Designing a minibinder for a ubiquitin-like domain-containing protein from Thalictrum thalictroides

Target sequence: MATLNVRFIADDKVRVIDTTEIKTVMDLKSHIEKQHGIPSDDQIFVRQNEILYDVILLEFLGLLPGELQLYKKISPGKSIAVEVSPELVEGKRLPDLVLGITSDMSVSDLKLMIVKELGVRPHCQNLMCMGVKMKNSLLLREYIVEKPPKFFLKVAKEDLNDYEDDDEDDSHSTSTNNGWFVD

Starting binder: MDLIEEIILAMEQILFGGIASKEEKFKLLARIFDFFGFESLIDELYENIEDEELKSKFKEFVEFYKKLKQ

Folding the sequences together gives this model.
Amino acid sequence: MATLNVRFIADDKVRVIDTTEIKTVMDLKSHIEKQHGIPSDDQIFVRQNEILYDVILLEFLGLLPGELQLYKKISPGKSIAVEVSPELVEGKRLPDLVLGITSDMSVSDLKLMIVKELGVRPHCQNLMCMGVKMKNSLLLREYIVEKPPKFFLKVAKEDLNDYEDDDEDDSHSTSTNNGWFVD
Amino acid sequence: MDLIEEIILAMEQILFGGIASKEEKFKLLARIFDFFGFESLIDELYENIEDEELKSKFKEFVEFYKKLKQ
Repeated sequence: MATLNVRFIADDKVRVIDTTEIKTVMDLKSHIEKQHGIPSDDQIFVRQNEILYDVILLEFLGLLPGELQLYKKISPGKSIAVEVSPELVEGKRLPDLVLGITSDMSVSDLKLMIVKELGVRPHCQNLMCMGVKMKNSLLLREYIVEKPPKFFLKVAKEDLNDYEDDDEDDSHSTSTNNGWFVD
Repeated sequence: MDLIEEIILAMEQILFGGIASKEEKFKLLARIFDFFGFESLIDELYENIEDEELKSKFKEFVEFYKKLKQ
């Protein structure tokens, strides 16, 4: 019998799931929907600081043991207040920000609001939720979960040489290895 | 989130993630493509990838994948 321990963040309980007939994250979400009534579209699985997307095969999780966390998305109304906990470059924490957002704002839009509050350029902002770095192009609704929404902001050291052209390095370099593909 | 968008996000995570070699990343993605039958979606995926770096890496993957299936 194959099993998987899942921490349901909403009630902070660990549940053991029989995964003998479950091959994908998509199948896991369907199983959880049947057993616990959480719609599959509202389920976010996180392991080791990464969201697990539906197309991921569960066999890959067995190679890297660790606690799998289940968050439940909520559908915010037209607006909702979220907290952002800032940590500046030297590790200095600031008081939490409370910002009004709407369900159709992007992570990039939130970064622009934070510029107005703290003066930190968006490229220096690393927003985190669920222990996962938030992706600029996604809507905030993908990160709004049942516990009060709380985002963490880590401010990166400003880097004026923004290699935004993405030409990766001319010098090459080639890949001495994966490094230049990882950010 | 629709299926095409989710596949693109997963590909970006796999192809630009961590520590594994390019070949290991391509093998992992190939197993996902085989399991779900995503070979039929290659053209639609290519058309919907907006990030140029990811689009280029996907093209490399498709060449790898086609060789694997020969």

Every structure and outcome here reflects how a prediction model sees the interface, and none is a laboratory measurement.

1. What does Gln13→Asn/Gly18→Phe/Phe35→Ser do to the starting template? Prediction: it is expected to reduce affinity. In helix 1, the shorter Asn13 keeps a hydrogen bond to the target's Ile51 backbone but loses target Tyr53. In helix 2, Ser35 gives up nearly all the packing Phe35 had against target Lys23, Thr24 and Leu57. The binder shifts, and the new contact between its loop residue Phe18 and target Leu64 apparently cannot compensate.

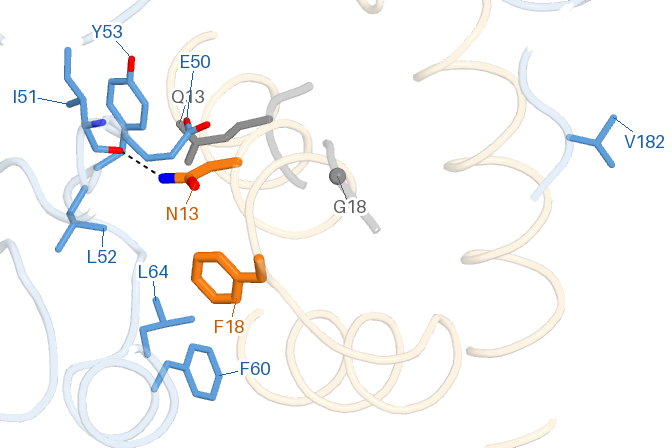
Gln13→Asn and Gly18→Phe near target Glu50, Ile51, Tyr53 and Leu64, with old side chains gray, new ones orange and target residues blue. Only one of the repeated predictions is pictured each time, with dashes for its possible hydrogen bonds; some don't hold up in repeat predictions, and the text doesn't count them.

2. How does Ala10→Val/Phe16→Ile/Arg31→Ala fare? Prediction: it is strongly disfavored by the calculation. The model cannot place this candidate reliably. In the template, Ala10 rests on target Tyr53, Arg31 forms a salt bridge with target Glu59, and Phe16 has no consistent partner. Losing the bridge or crowding the tyrosine could each contribute.

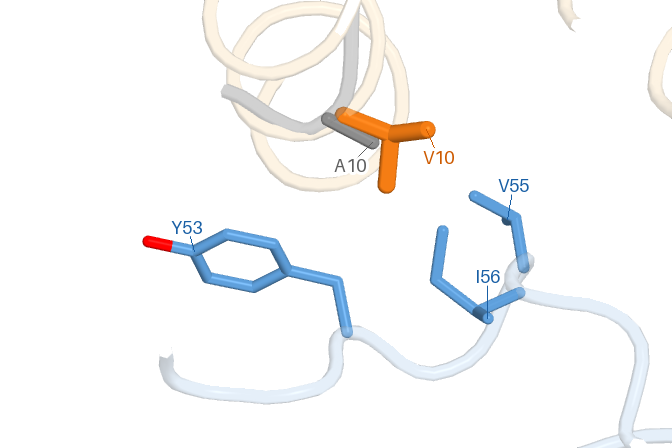
Ala10→Val, overlaid on the template's pose, beside target Tyr53, Val55 and Ile56.

3. What about Arg31→Lys alone? Prediction: it is expected to enhance affinity. Lysine keeps the salt bridge from helix 2 to target Glu59 and, as the binder shifts, also packs against target Phe60. Its flexible carbon chain may suit a site where an acid lies next to an aromatic ring. This candidate becomes the template.

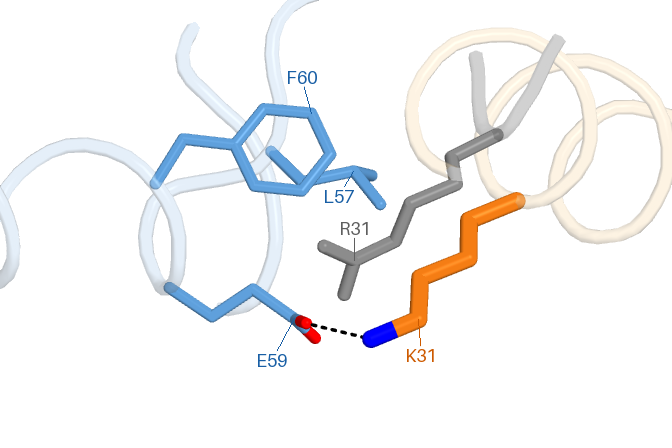
Arg31→Lys with target Leu57, Glu59 and Phe60.

4. What follows from Gln13→Tyr? Prediction: the substitution is predicted to destabilize the complex. The template's Gln13 hydrogen-bonds to target Glu50 and the Ile51 backbone while packing on Tyr53. Tyrosine lies against target Glu50, Leu52 and Ile56 but makes neither bond. The binder moves, bringing its Ile14 onto the target and taking its Lys31 off target Phe60. The added packing seems a poor trade for what glutamine provided.

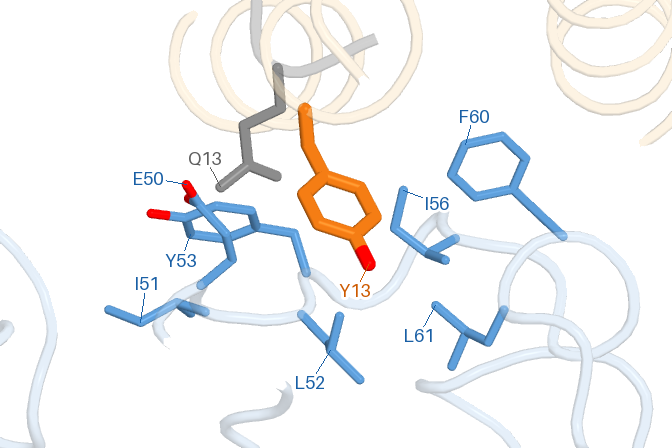
Gln13→Tyr among target Glu50, Ile51, Leu52, Tyr53 and Ile56.

5. How does the complex respond to Phe36→Thr? Prediction: a large reduction in affinity is expected. Phe36, in helix 2, packs against target Thr24 and Val55, and with threonine there no dependable binding position emerges. This single substitution marks position 36 as important, probably because a short, branched side chain cannot fill the space of a ring.

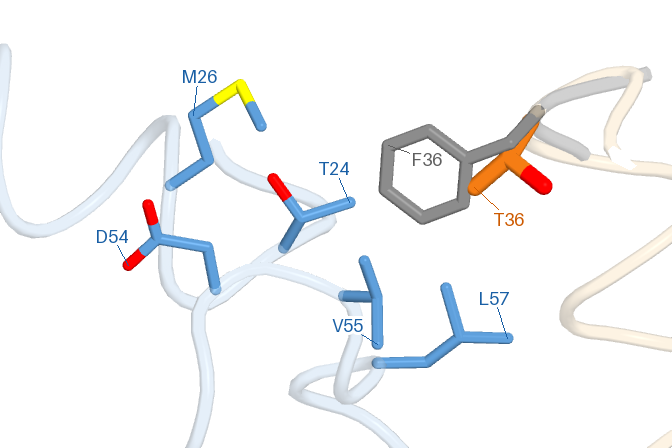
Phe36→Thr, overlaid on the template's pose, near target Thr24, Asp54, Val55 and Leu57.

6. Does Phe16→Met make a difference? Prediction: affinity is expected to stay about the same. The template's Phe16, in helix 1, lies against target His172, while methionine finds no lasting partner. That contact appears dispensable, and the template is unchanged.

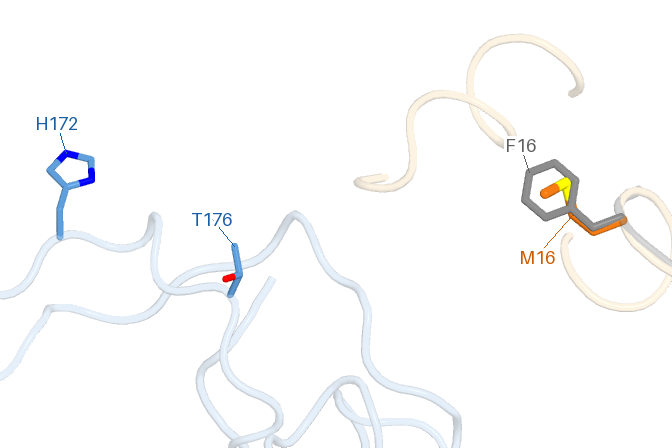
Phe16→Met with target His172 and Thr176.

7. What is the effect of Ile19→Phe/Phe36→Val? Prediction: the pair is predicted to destabilize the complex greatly. In the binder's loop, Ile19 only grazes target Phe181, whereas Phe19 reaches target Phe60, Leu63 and Leu64. But Val36 loses target Thr24 and scarcely meets Val55, and the shift pulls binder Lys31 and Ile32 off target Phe60. Given the threonine result, shrinking position 36 is the likelier cause.

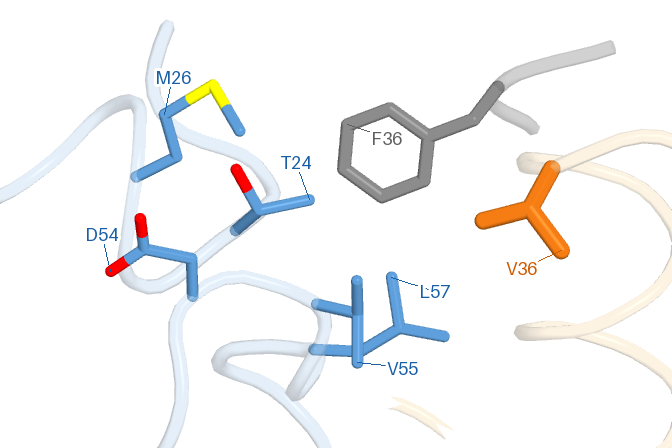
Phe36→Val near target Thr24, Asp54, Val55 and Leu57.

8. How is Ala20→Ser/Phe36→Glu/Phe38→Trp received? Prediction: the calculation strongly disfavors it. The candidate has no trustworthy docked structure. In the template, Ala20 just brushes target Phe181, while Phe36 and helix 3's Phe38 both cover target Val55. Putting a charge against that nonpolar side chain could be costly, as could the bulkier tryptophan.

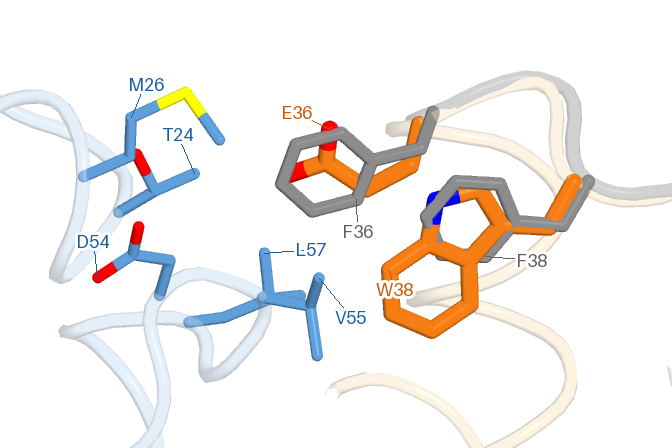
Phe36→Glu and Phe38→Trp, overlaid on the template's pose, around target Thr24, Asp54 and Val55.

9. What happens with Glu5→Tyr/Ala20→Tyr/Ile32→Phe? Prediction: affinity is expected to fall sharply. Again the binder's placement is uncertain. The template's Glu5 and Ala20 make only glancing contacts, but its Ile32, in helix 2, sits against target Leu57 and Phe60. A rigid ring may not fit there, though either new tyrosine could also be responsible.

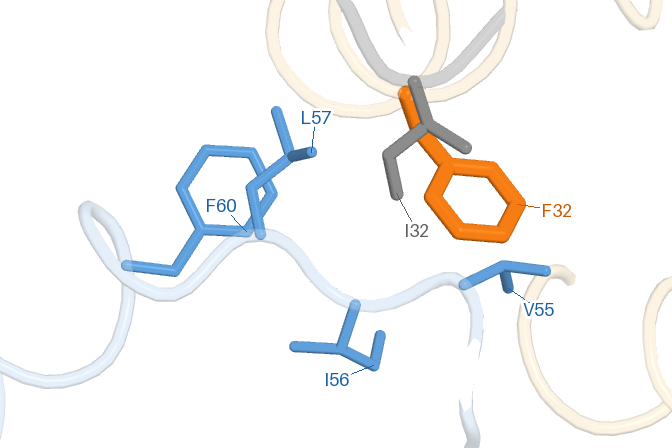
Ile32→Phe, overlaid on the template's pose, beside target Val55, Ile56, Leu57 and Phe60.

10. Where does Gly18→Asn lead? Prediction: the calculation is essentially indifferent. The loop glycine skims target Thr176 and Phe181, and asparagine holds no regular contact. A shift brings binder Ile14 to target Ile56 and binder Leu28 to target Leu63, while binder Lys31 leaves target Phe60. These changes may cancel out, and the template stays.

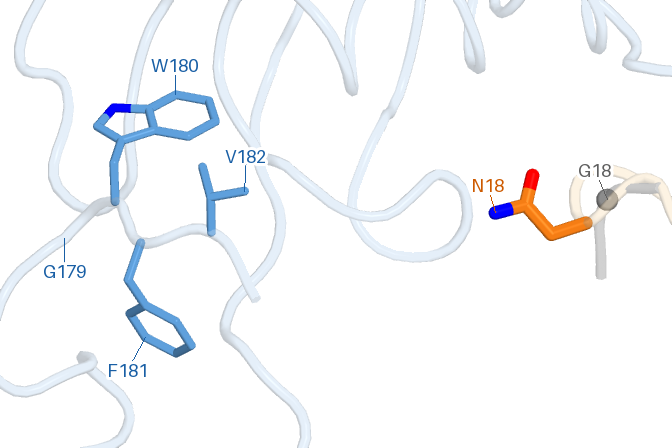
Gly18→Asn near target Gly179, Trp180, Phe181 and Val182.

11. What comes of Lys31→Phe/Glu53→Asp? Prediction: the complex is predicted to be much less stable. Phe31 packs on target Leu57 but gives up the salt bridge to target Glu59 and the contact with Phe60. In helix 4, the binder's residue 53 goes from brushing target His172 to sitting near the like-charged target Asp166. Both changes look electrostatically unhelpful, and the shift also separates binder Phe35 from target Leu57.

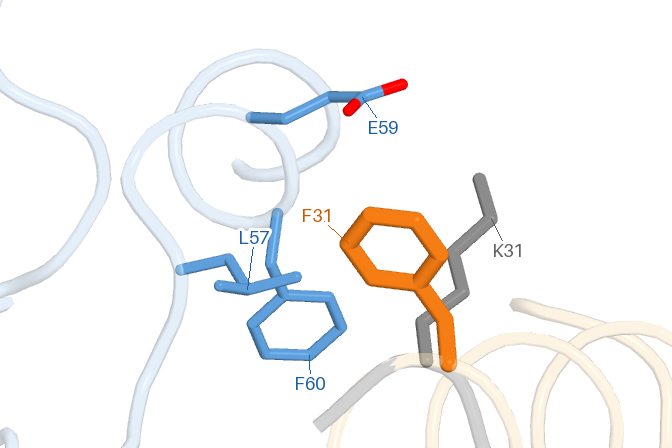
Lys31→Phe with target Leu57, Glu59 and Phe60.

12. How does Glu6→Lys/Gln13→Tyr/Phe35→Ile turn out? Prediction: it is heavily disfavored by the calculation. The model settles on no clear arrangement. Lysine might seem a good partner for target Asp54, which lies close to the template's Glu6 in helix 1. However, it arrives with Tyr13, already disfavored alone, and without the Phe35 ring that covers target Lys23, Thr24 and Leu57, so its own effect is unknown.

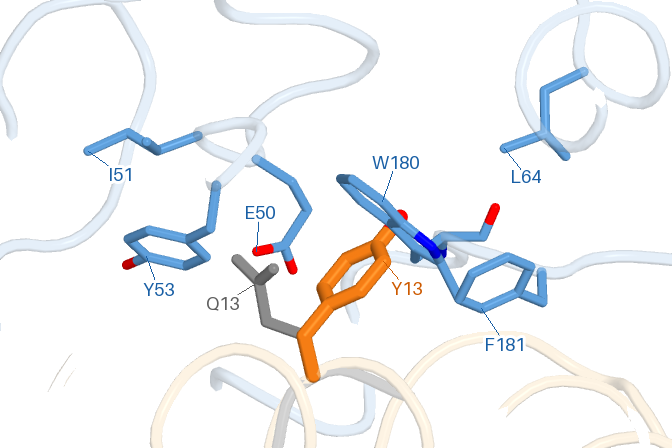
Gln13→Tyr, overlaid on the template's pose, near target Glu50, Ile51 and Tyr53.

13. What does Leu28→Tyr/Phe36→Asn bring? Prediction: it is expected to reduce affinity. In helix 2, Tyr28 keeps leucine's contact with target Phe60 and exchanges target Phe181 for Leu63. Asn36 loses target Thr24 and hardly reaches Val55. This fits the idea that small side chains underfill position 36, although the tyrosine's share cannot be separated.

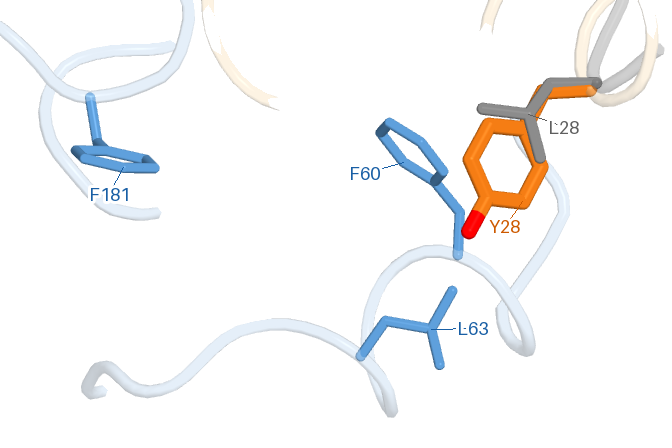
Leu28→Tyr with target Phe60, Leu63 and Phe181.

14. And Glu5→Gln/Glu6→Met/Phe36→His? Prediction: the combination is predicted to stabilize the complex. Met6 keeps glutamate's packing on target Tyr53 and Asp54, losing a hydrogen bond to the Asp54 backbone but also removing a likely repulsion between acids. His36 loses target Thr24, yet still packs on Val55 and adds a hydrogen bond to its backbone, something phenylalanine's ring cannot do. Gln5, like the glutamate before it, stays at the fringe near target Leu138. No single substitution can be credited, and all three enter the template.

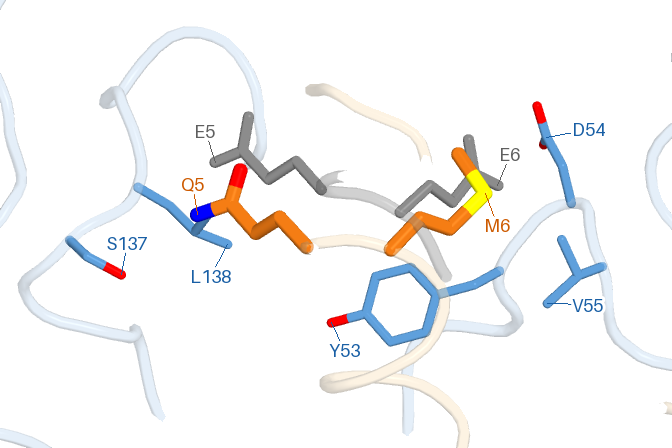
Glu6→Met and Glu5→Gln near target Tyr53, Asp54, Val55, Ser137 and Leu138.

15. What results from Met6→Val/Phe38→Trp? Prediction: affinity is expected to drop steeply. Val6 touches target Val55 instead of Tyr53 and Asp54, and the binder shifts. Trp38 packs on target Val55 just as phenylalanine did. Valine's short reach is a plausible cause, but tryptophan has now appeared in two strongly disfavored candidates and may share the blame.

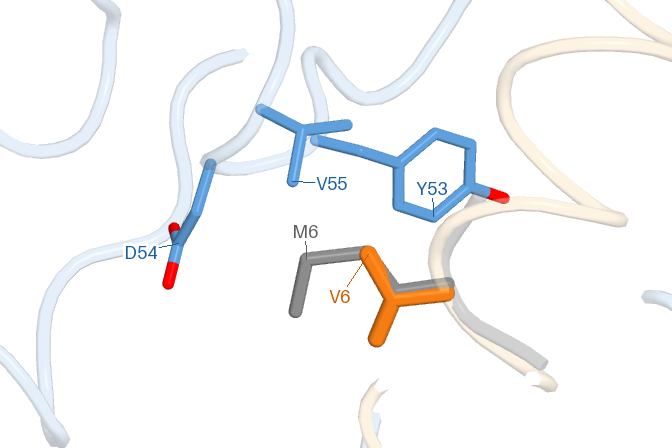
Met6→Val with target Tyr53, Asp54 and Val55.

16. What does the model make of Gly17→Ser/Ile32→Met? Prediction: the pair is favored by the calculation. Loop residue 17, previously without a regular partner, now packs on target Phe60. Met32 spans target Val55 and Leu57, where the template's isoleucine reaches only Leu57. As the binder resettles, its Leu28 leaves target Phe60, its Gln13 arrives there, and its Ile19 meets target Leu63 and Leu64. Broader nonpolar coverage may explain the gain, and both substitutions are kept.

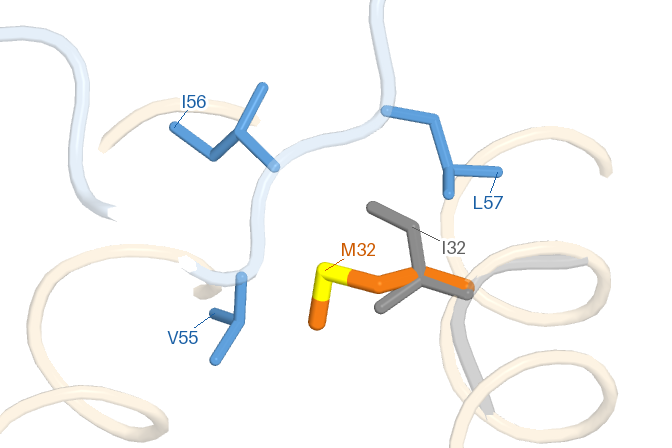
Ile32→Met, with the two binders superimposed, beside target Val55, Ile56 and Leu57.

The best design carries Glu5→Gln/Glu6→Met/Gly17→Ser/Arg31→Lys/Ile32→Met/Phe36→His. It is predicted to bind far better than the starting binder, and the model is confident in its interface.

Final binder: MDLIQMIILAMEQILFSGIASKEEKFKLLAKMFDFHGFESLIDELYENIEDEELKSKFKEFVEFYKKLKQ

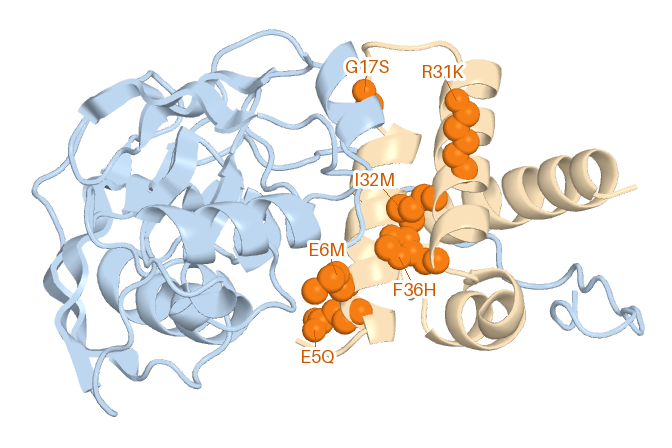
The whole final complex, with the target pale blue, the binder pale orange and side chains that differ from the start as orange spheres.

So what does this target want? The predictions favor a binder that covers the target's largely nonpolar stretch from Tyr53 to Leu64. Flexible methionines at binder positions 6 and 32 suit the region around target Val55, with phenylalanines at 35 and 38 packing alongside. Binder position 36 appears to need a ring, either phenylalanine or a histidine that also bonds to the target's Val55 backbone. Binder Gln13, Ile14 and Ser17 gather on target Phe60, and binder Ile19 covers target Leu63 and Leu64.

Among polar contacts, the predictions favor glutamine at binder position 13, bonded to the target's Ile51 backbone, and lysine at 31, paired with target Glu59. Binder Glu12 forms a salt bridge with target Lys135, binder Leu9 packs on target Tyr53 and Leu138, and helices 3 and 4 meet target Trp180 and Phe181, though none of the residues making these contacts was varied.

The clearest things to avoid are threonine at binder position 36 and tyrosine at 13, each disfavored alone. Evidence from combined substitutions also argues, less firmly, against valine, asparagine or glutamate at 36, removing the positive charge at 31 or the ring at 35, and using valine at 6, phenylalanine at 32 or tryptophan at 38.